User: The target is a plasmid stabilization system protein from Bacteria candidate phyla.

Target sequence: MKIVESHKFRKSFNSLDISVKRKTQKQFNLFLQNVFHPSLNTEKLEPKNKNIWSFRIDKNFRVIFTFTDKEKIYILDIGPHNIYKKIK

Starting nanobody, numbered sequentially along the chain: QVQLVESGGGLVQAGGSLRLSCAASGLSDNVLAMGWFRQAPGKEREFVAAIGLFDLITYADSVKGRFTISRDNSKNTQYLQMNSLKPEDTAVYYCAAKEYKPGIPPDVYNYWGQGTQVTVSS

All structures and binding outcomes here are computed, not measured.

How does the variant with N30A, L53N and P106Y fare against the target?

Expert: It is predicted to fare far worse, so the parent sequence stays. In the parent, Asn30 in CDR1 grazes target Met1, Leu53 in CDR2 makes a backbone hydrogen bond to target Gln25, and Pro106 in CDR3 rests on target Asn29. The variant has no reliable pose, and no single edit can be blamed.

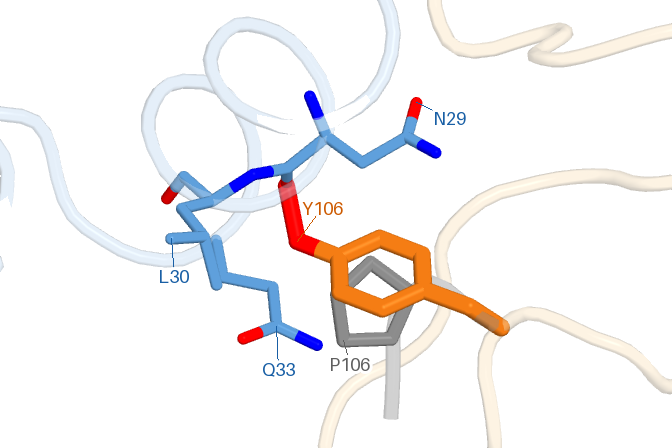
P106Y near target Asn29, Leu30 and Gln33, with the old side chain gray, the new one orange and target residues blue. Each close-up shows one of several predicted models, with close polar atoms joined by dashes; a bond that most other predictions lack is treated as absent in the text.

User: How would binding shift if the binder took on I104V and V108E?

Expert: It would probably not shift, and neither CDR3 edit is kept. Ile104 only brushes target Gln33, whereas Val104 forms a backbone hydrogen bond to it, but binder Pro106 leaves target Asn29. That gain and loss may cancel. Position 108 makes no lasting contact as valine or glutamate.

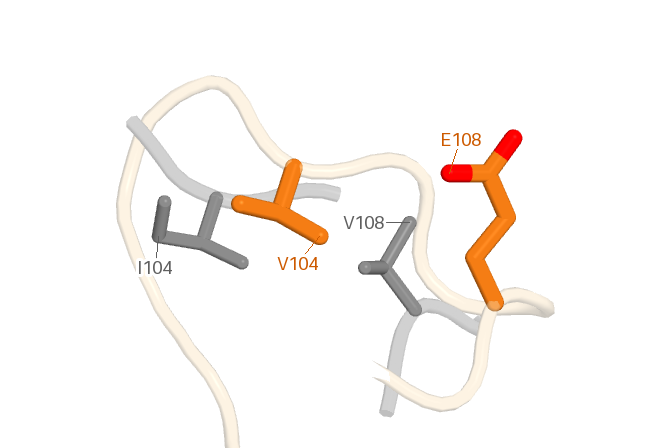
I104V and V108E, with no target residue close enough to draw.

User: Do L56Y and G103E do anything to binding?

Expert: Yes, they are predicted to weaken it greatly, leaving no dependable pose, and both are dropped. Leu56 in CDR2 lies against target Lys21, Arg22 and Gln25, whose long side chains offer carbon stretches suited to leucine. Tyrosine may be too bulky there. Gly103 in CDR3 has no stable contact, though replacing it could restrict the loop.

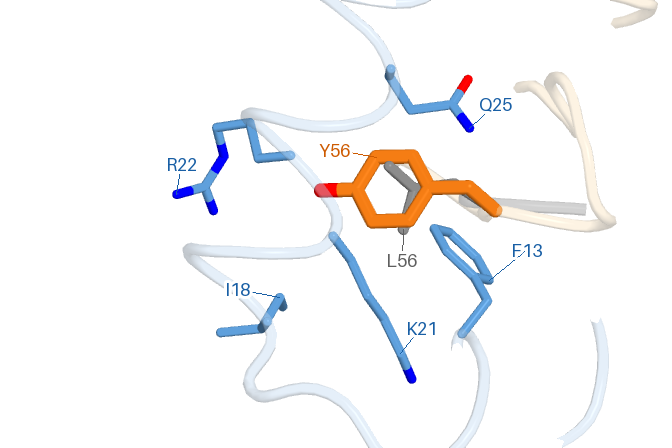
L56Y among target Phe13, Ile18, Lys21, Arg22 and Gln25.

User: Do F54V and G103P improve binding, or are they a liability?

Expert: They are a large predicted liability and are discarded. Phe54 in CDR2 nestles against target Ile3, Glu5, Phe9, Phe13 and Phe28, a mostly hydrophobic pocket that valine probably cannot fill. Proline could also distort CDR3 at the flexible Gly103. No convincing pose emerges, and the two effects cannot be separated.

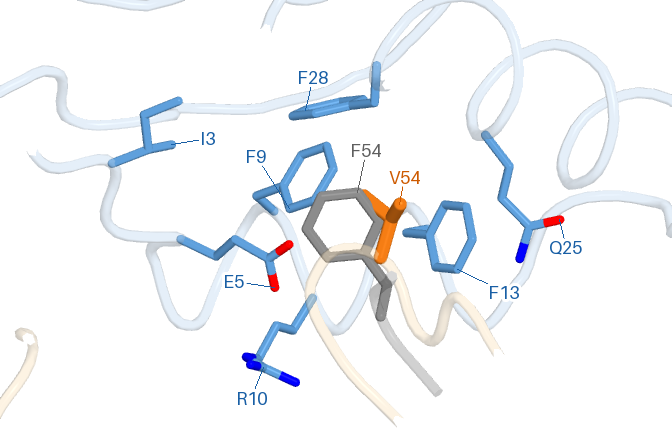
F54V with target Ile3, Glu5, Phe9, Phe13 and Phe28.

User: Do L32N and L53G compromise recognition of the target?

Expert: Yes, predicted recognition suffers severely, with no credible pose, so the parent stands. Binder Leu32 in CDR1 lightly touches target Asn29 and Leu32. Binder Leu53 bonds to target Gln25 through its backbone, which glycine could also do in principle. Losing two hydrophobic side chains, or loosening CDR2, may be the problem.

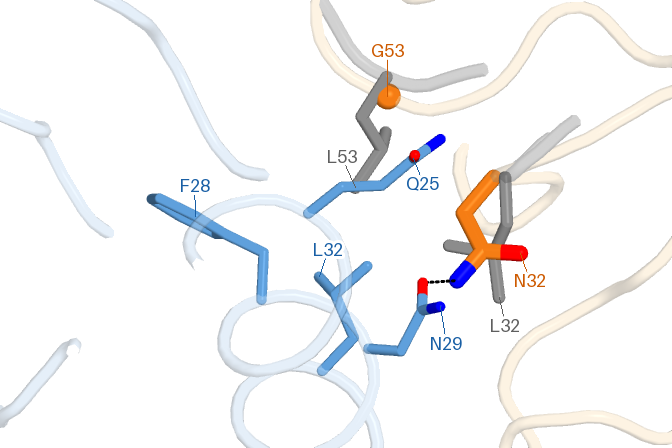
L53G and L32N near target Gln25, Phe28, Asn29 and Leu32.

User: How does a variant with L32N, L56A and K98R compare with the parent sequence?

Expert: It fares far worse in the predictions and is set aside, again without a reliable pose. Alanine probably cannot span target Lys21, Arg22 and Gln25 as Leu56 does. Binder Leu32 and CDR3's Lys98, which both skim target Asn29, change too, so the cause remains uncertain.

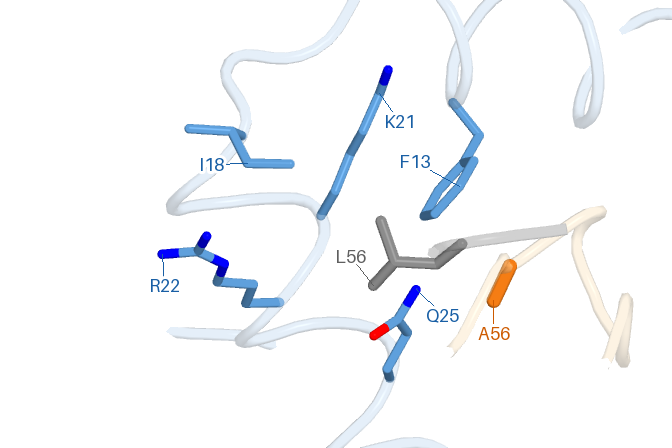
L56A with target Phe13, Lys21, Arg22 and Gln25.

User: What would happen to binding with I57T and T58D?

Expert: It would probably strengthen, and this variant becomes the parent sequence. Neither original CDR2 residue holds a contact, nor does Thr57, but Asp58 forms a salt bridge with target Arg22. Pairing that positive charge is a plausible source of the gain, although the edits arrive together. Binder Pro106 meanwhile loosens from target Asn29.

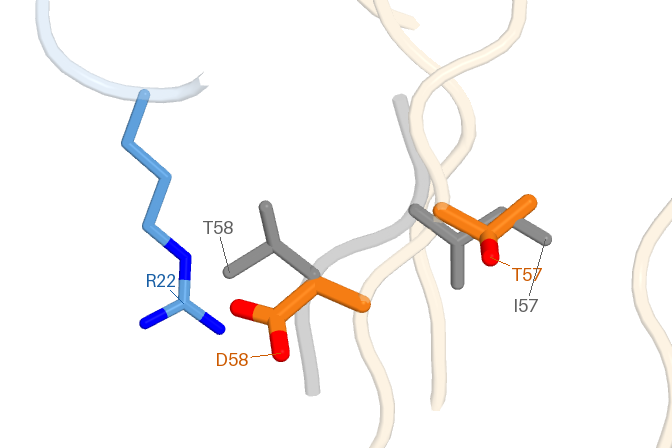
T58D and I57T beside target Arg22.

User: Do F54W and L56I affect binding at all?

Expert: Yes, they weaken predicted binding and are not kept. Trp54 retains Phe54's contacts with target Glu5, Phe9, Phe13 and Phe28, adds Thr24 and Gln25, and hydrogen-bonds to Glu5. Ile56 keeps the leucine's partners, and binder Thr57 gains a backbone hydrogen bond to target Arg22. However, binder Asp55 loses its salt bridge with target Arg10. The larger ring or branched isoleucine may shift the loop, costing more than the new contacts return.

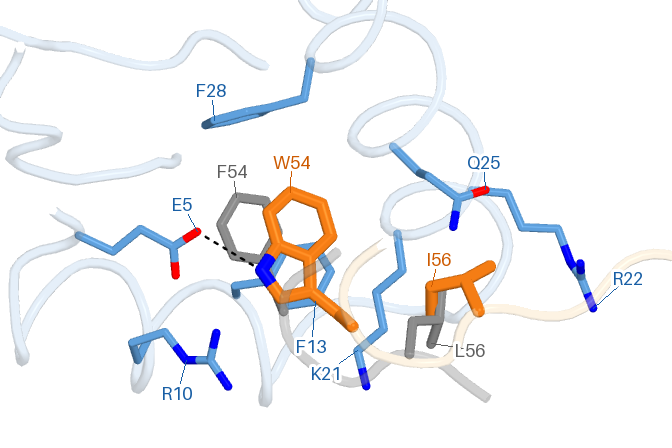
F54W and L56I with target Glu5, Arg10, Phe13, Lys21, Arg22 and Phe28.

User: Are Y100A and P106F an improvement or a liability?

Expert: They are a large predicted improvement, and both CDR3 edits enter the parent sequence. Tyr100 leans on target Gln33, while the smaller Ala100 sits against target Asn29 and Leu32. Pro106 only grazes Asn29, whereas Phe106 covers target Gln25, Lys26 and Asn29. Binder Leu53 gains target Phe28 and binder Pro102 gains Gln33, though binder Leu56 leaves Arg22. Together, the edits seem to seat CDR3 more snugly along this helix.

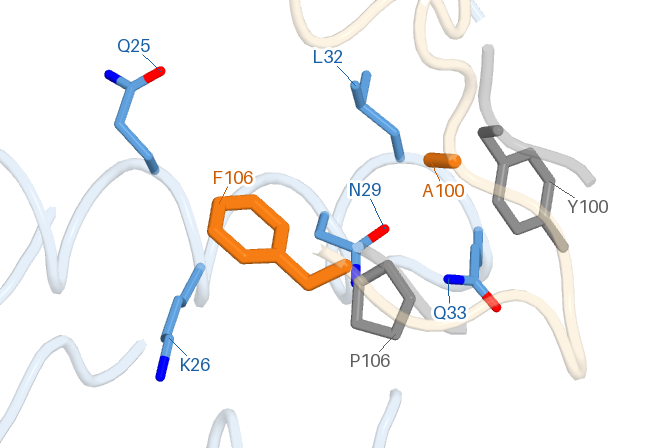
Y100A and P106F with target Gln25, Lys26, Asn29, Leu32 and Gln33.

User: Is recognition compromised by D29V and D58Q?

Expert: Yes, it is predicted to decline, so both aspartates stay. Asp29 in CDR1 lies against target Lys2, while valine merely brushes target Met1. Neutral Gln58 loses the salt bridge to target Arg22. Each edit removes a negative charge beside a positive one, so either could contribute.

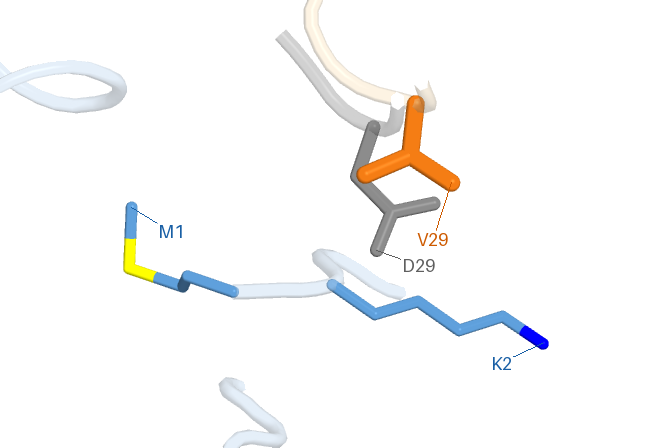
D29V near target Met1 and Lys2.

User: How does the variant with S28T and T57I fare?

Expert: It is predicted to fare about equally, and the parent is retained. Neither position 28 in CDR1 nor position 57 in CDR2 engages the target steadily, before or after. Since isoleucine returns without evident cost, the earlier gain more likely comes from Asp58 than Thr57.

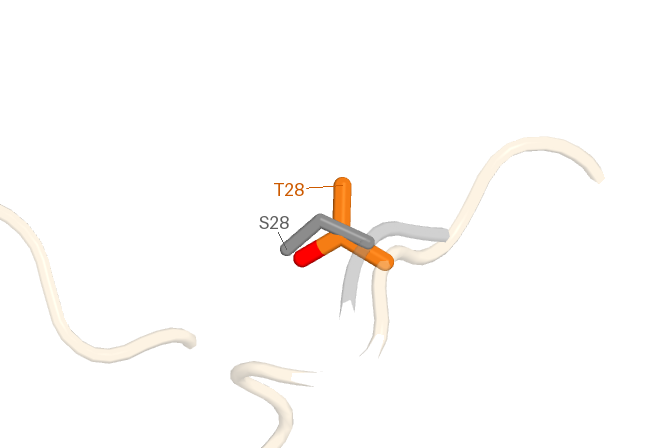
S28T, with no target residue near enough to draw.

User: How would binding change with K101R and F106P?

Expert: It would likely weaken sharply, so neither is adopted. Pro106 only skims target Asn29 and Gln33, giving up the phenylalanine's broad contact. Lys101 in CDR3 brushes those same two residues, and arginine just Gln33. Binder Ala100 loses Asn29 and binder Pro102 loses Gln33. New contacts from binder Leu32 and Leu53 to target Leu32, and binder Leu56 to Arg22, apparently cannot compensate.

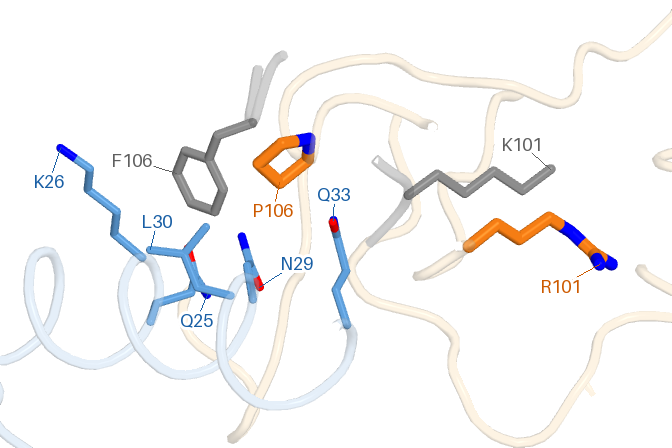
F106P and K101R with target Gln25, Lys26, Asn29 and Gln33.

User: Do L56K and D58I make any difference to binding?

Expert: Yes, predicted binding weakens drastically, no trustworthy pose remains, and both are rejected. Leu56 now touches target Phe13, Lys21 and Gln25. Lysine would bring positive charge near target Lys21 and Arg22, just as isoleucine removes the charge that pairs with Arg22. Repulsion and lost attraction are both plausible.

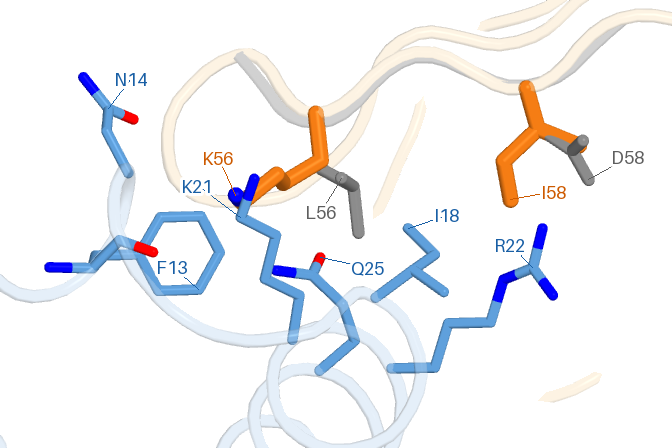
L56K and D58I, laid onto the parent's pose, near target Phe13, Lys21, Arg22 and Gln25.

User: Do L53F and F106I help binding or hinder it?

Expert: They are predicted to hinder it greatly and are left out. Phe53 keeps the leucine's contacts with target Gln25 and Phe28 and adds Asn29 and Leu32. Binder Leu32 also gains target Leu32, and binder Phe54 a backbone hydrogen bond to Arg10. But Ile106 touches target Asn29 and Leu30 without reaching Gln25 or Lys26, and binder Ala100 and Pro102 lose Asn29 and Gln33. As with proline at 106, CDR3 seems less well seated, though Phe53 may contribute.

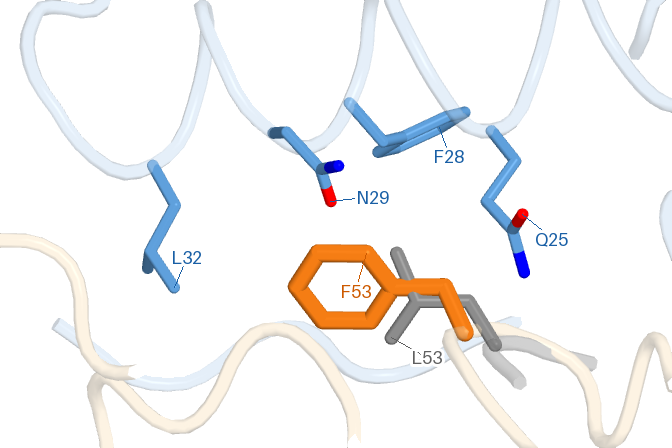
L53F with target Gln25, Phe28, Asn29 and Leu32.

User: Do M34V, T57I and D107E impair recognition?

Expert: No, predicted recognition improves, and all three join the parent sequence. Positions 34 in CDR1 and 57 make no lasting contact either way. In CDR3, Asp107 has none, while the longer Glu107 just reaches target Lys26. Charge attraction may help, but so faint a contact does not really explain the gain.

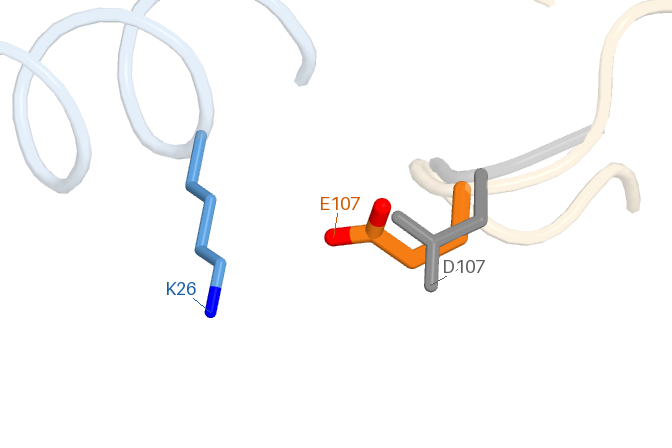
D107E near target Lys26.

User: How does the variant with A100Y and F106P compare?

Expert: It is predicted to fare far worse, and the parent stands. Tyr100 rests on target Gln33 instead of Asn29 and Leu32, and Pro106 keeps only Asn29. Binder Pro102 loses target Gln33, and binder Leu56 loses Phe13. Restoring both starting residues supports the value of Ala100 and Phe106 as a pair.

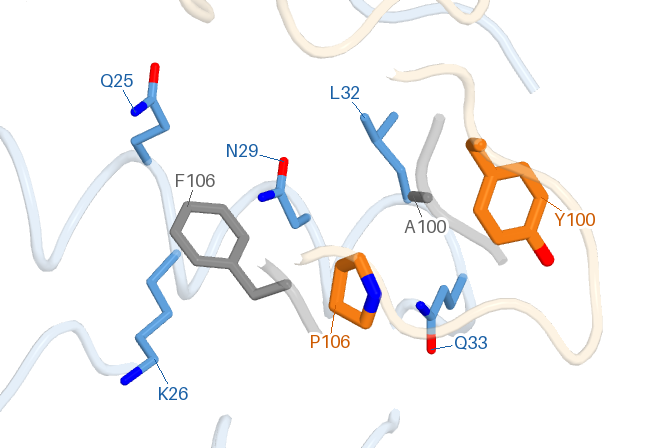
F106P and A100Y with target Gln25, Lys26, Asn29, Leu32 and Gln33.

User: How would binding respond to A100Y and K101R?

Expert: It would likely weaken greatly, so both are dropped. Tyr100 touches target Leu32 and Gln33 but loses Asn29, and Arg101 loses the lysine's light contacts. Binder Phe106 trades target Gln25 for Leu30, while binder Pro102 and Leu56 lose Gln33 and Phe13. Binder Asp29 does gain a salt bridge with target Lys2. Tyrosine's bulk may displace CDR3 even with Phe106 present, though Arg101 could share responsibility.

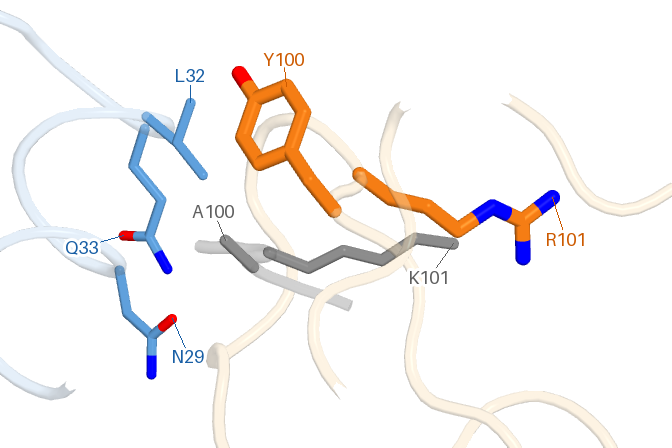
A100Y and K101R with target Asn29, Leu32 and Gln33.

User: Which design is best overall, and what does this target want from a binder?

Expert: The best carries M34V, T58D, Y100A, P106F and D107E. It has a confidently modelled interface and is predicted to bind far better than the start.

Final sequence: QVQLVESGGGLVQAGGSLRLSCAASGLSDNVLAVGWFRQAPGKEREFVAAIGLFDLIDYADSVKGRFTISRDNSKNTQYLQMNSLKPEDTAVYYCAAKEAKPGIPFEVYNYWGQGTQVTVSS

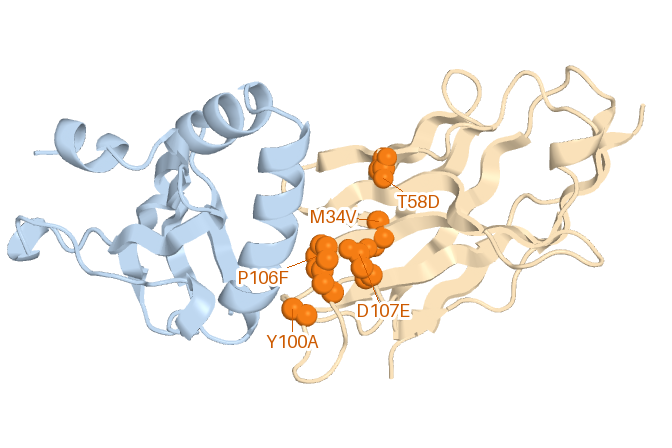
The whole final complex, with the target pale blue, the binder pale orange and side chains that differ from the start as orange spheres.

The predictions favor a hydrophobic CDR2 anchor: Phe54 in the pocket of target Phe9, Phe13 and Phe28, flanked by Leu53 against target Phe28 and Leu56 against Phe13, Lys21 and Gln25. They also favor acidic residues facing the target's positive charges, with binder Asp55 at Arg10, Asp58 at Arg22 and Asp29 at Lys2. In CDR3, they favor small Ala100 with aromatic Phe106, which together cover the target helix from Gln25 to Leu32 while binder Pro102 meets Gln33.

Most edits come in combination, so individual preferences remain inferences. Still, the predictions argue against resizing Phe54, replacing Leu53 or Leu56, removing the acids at 29 and 58, putting bulk at 100 or losing the ring at 106. Extra contacts appear to be of little use when they cost a salt bridge or unseat CDR3.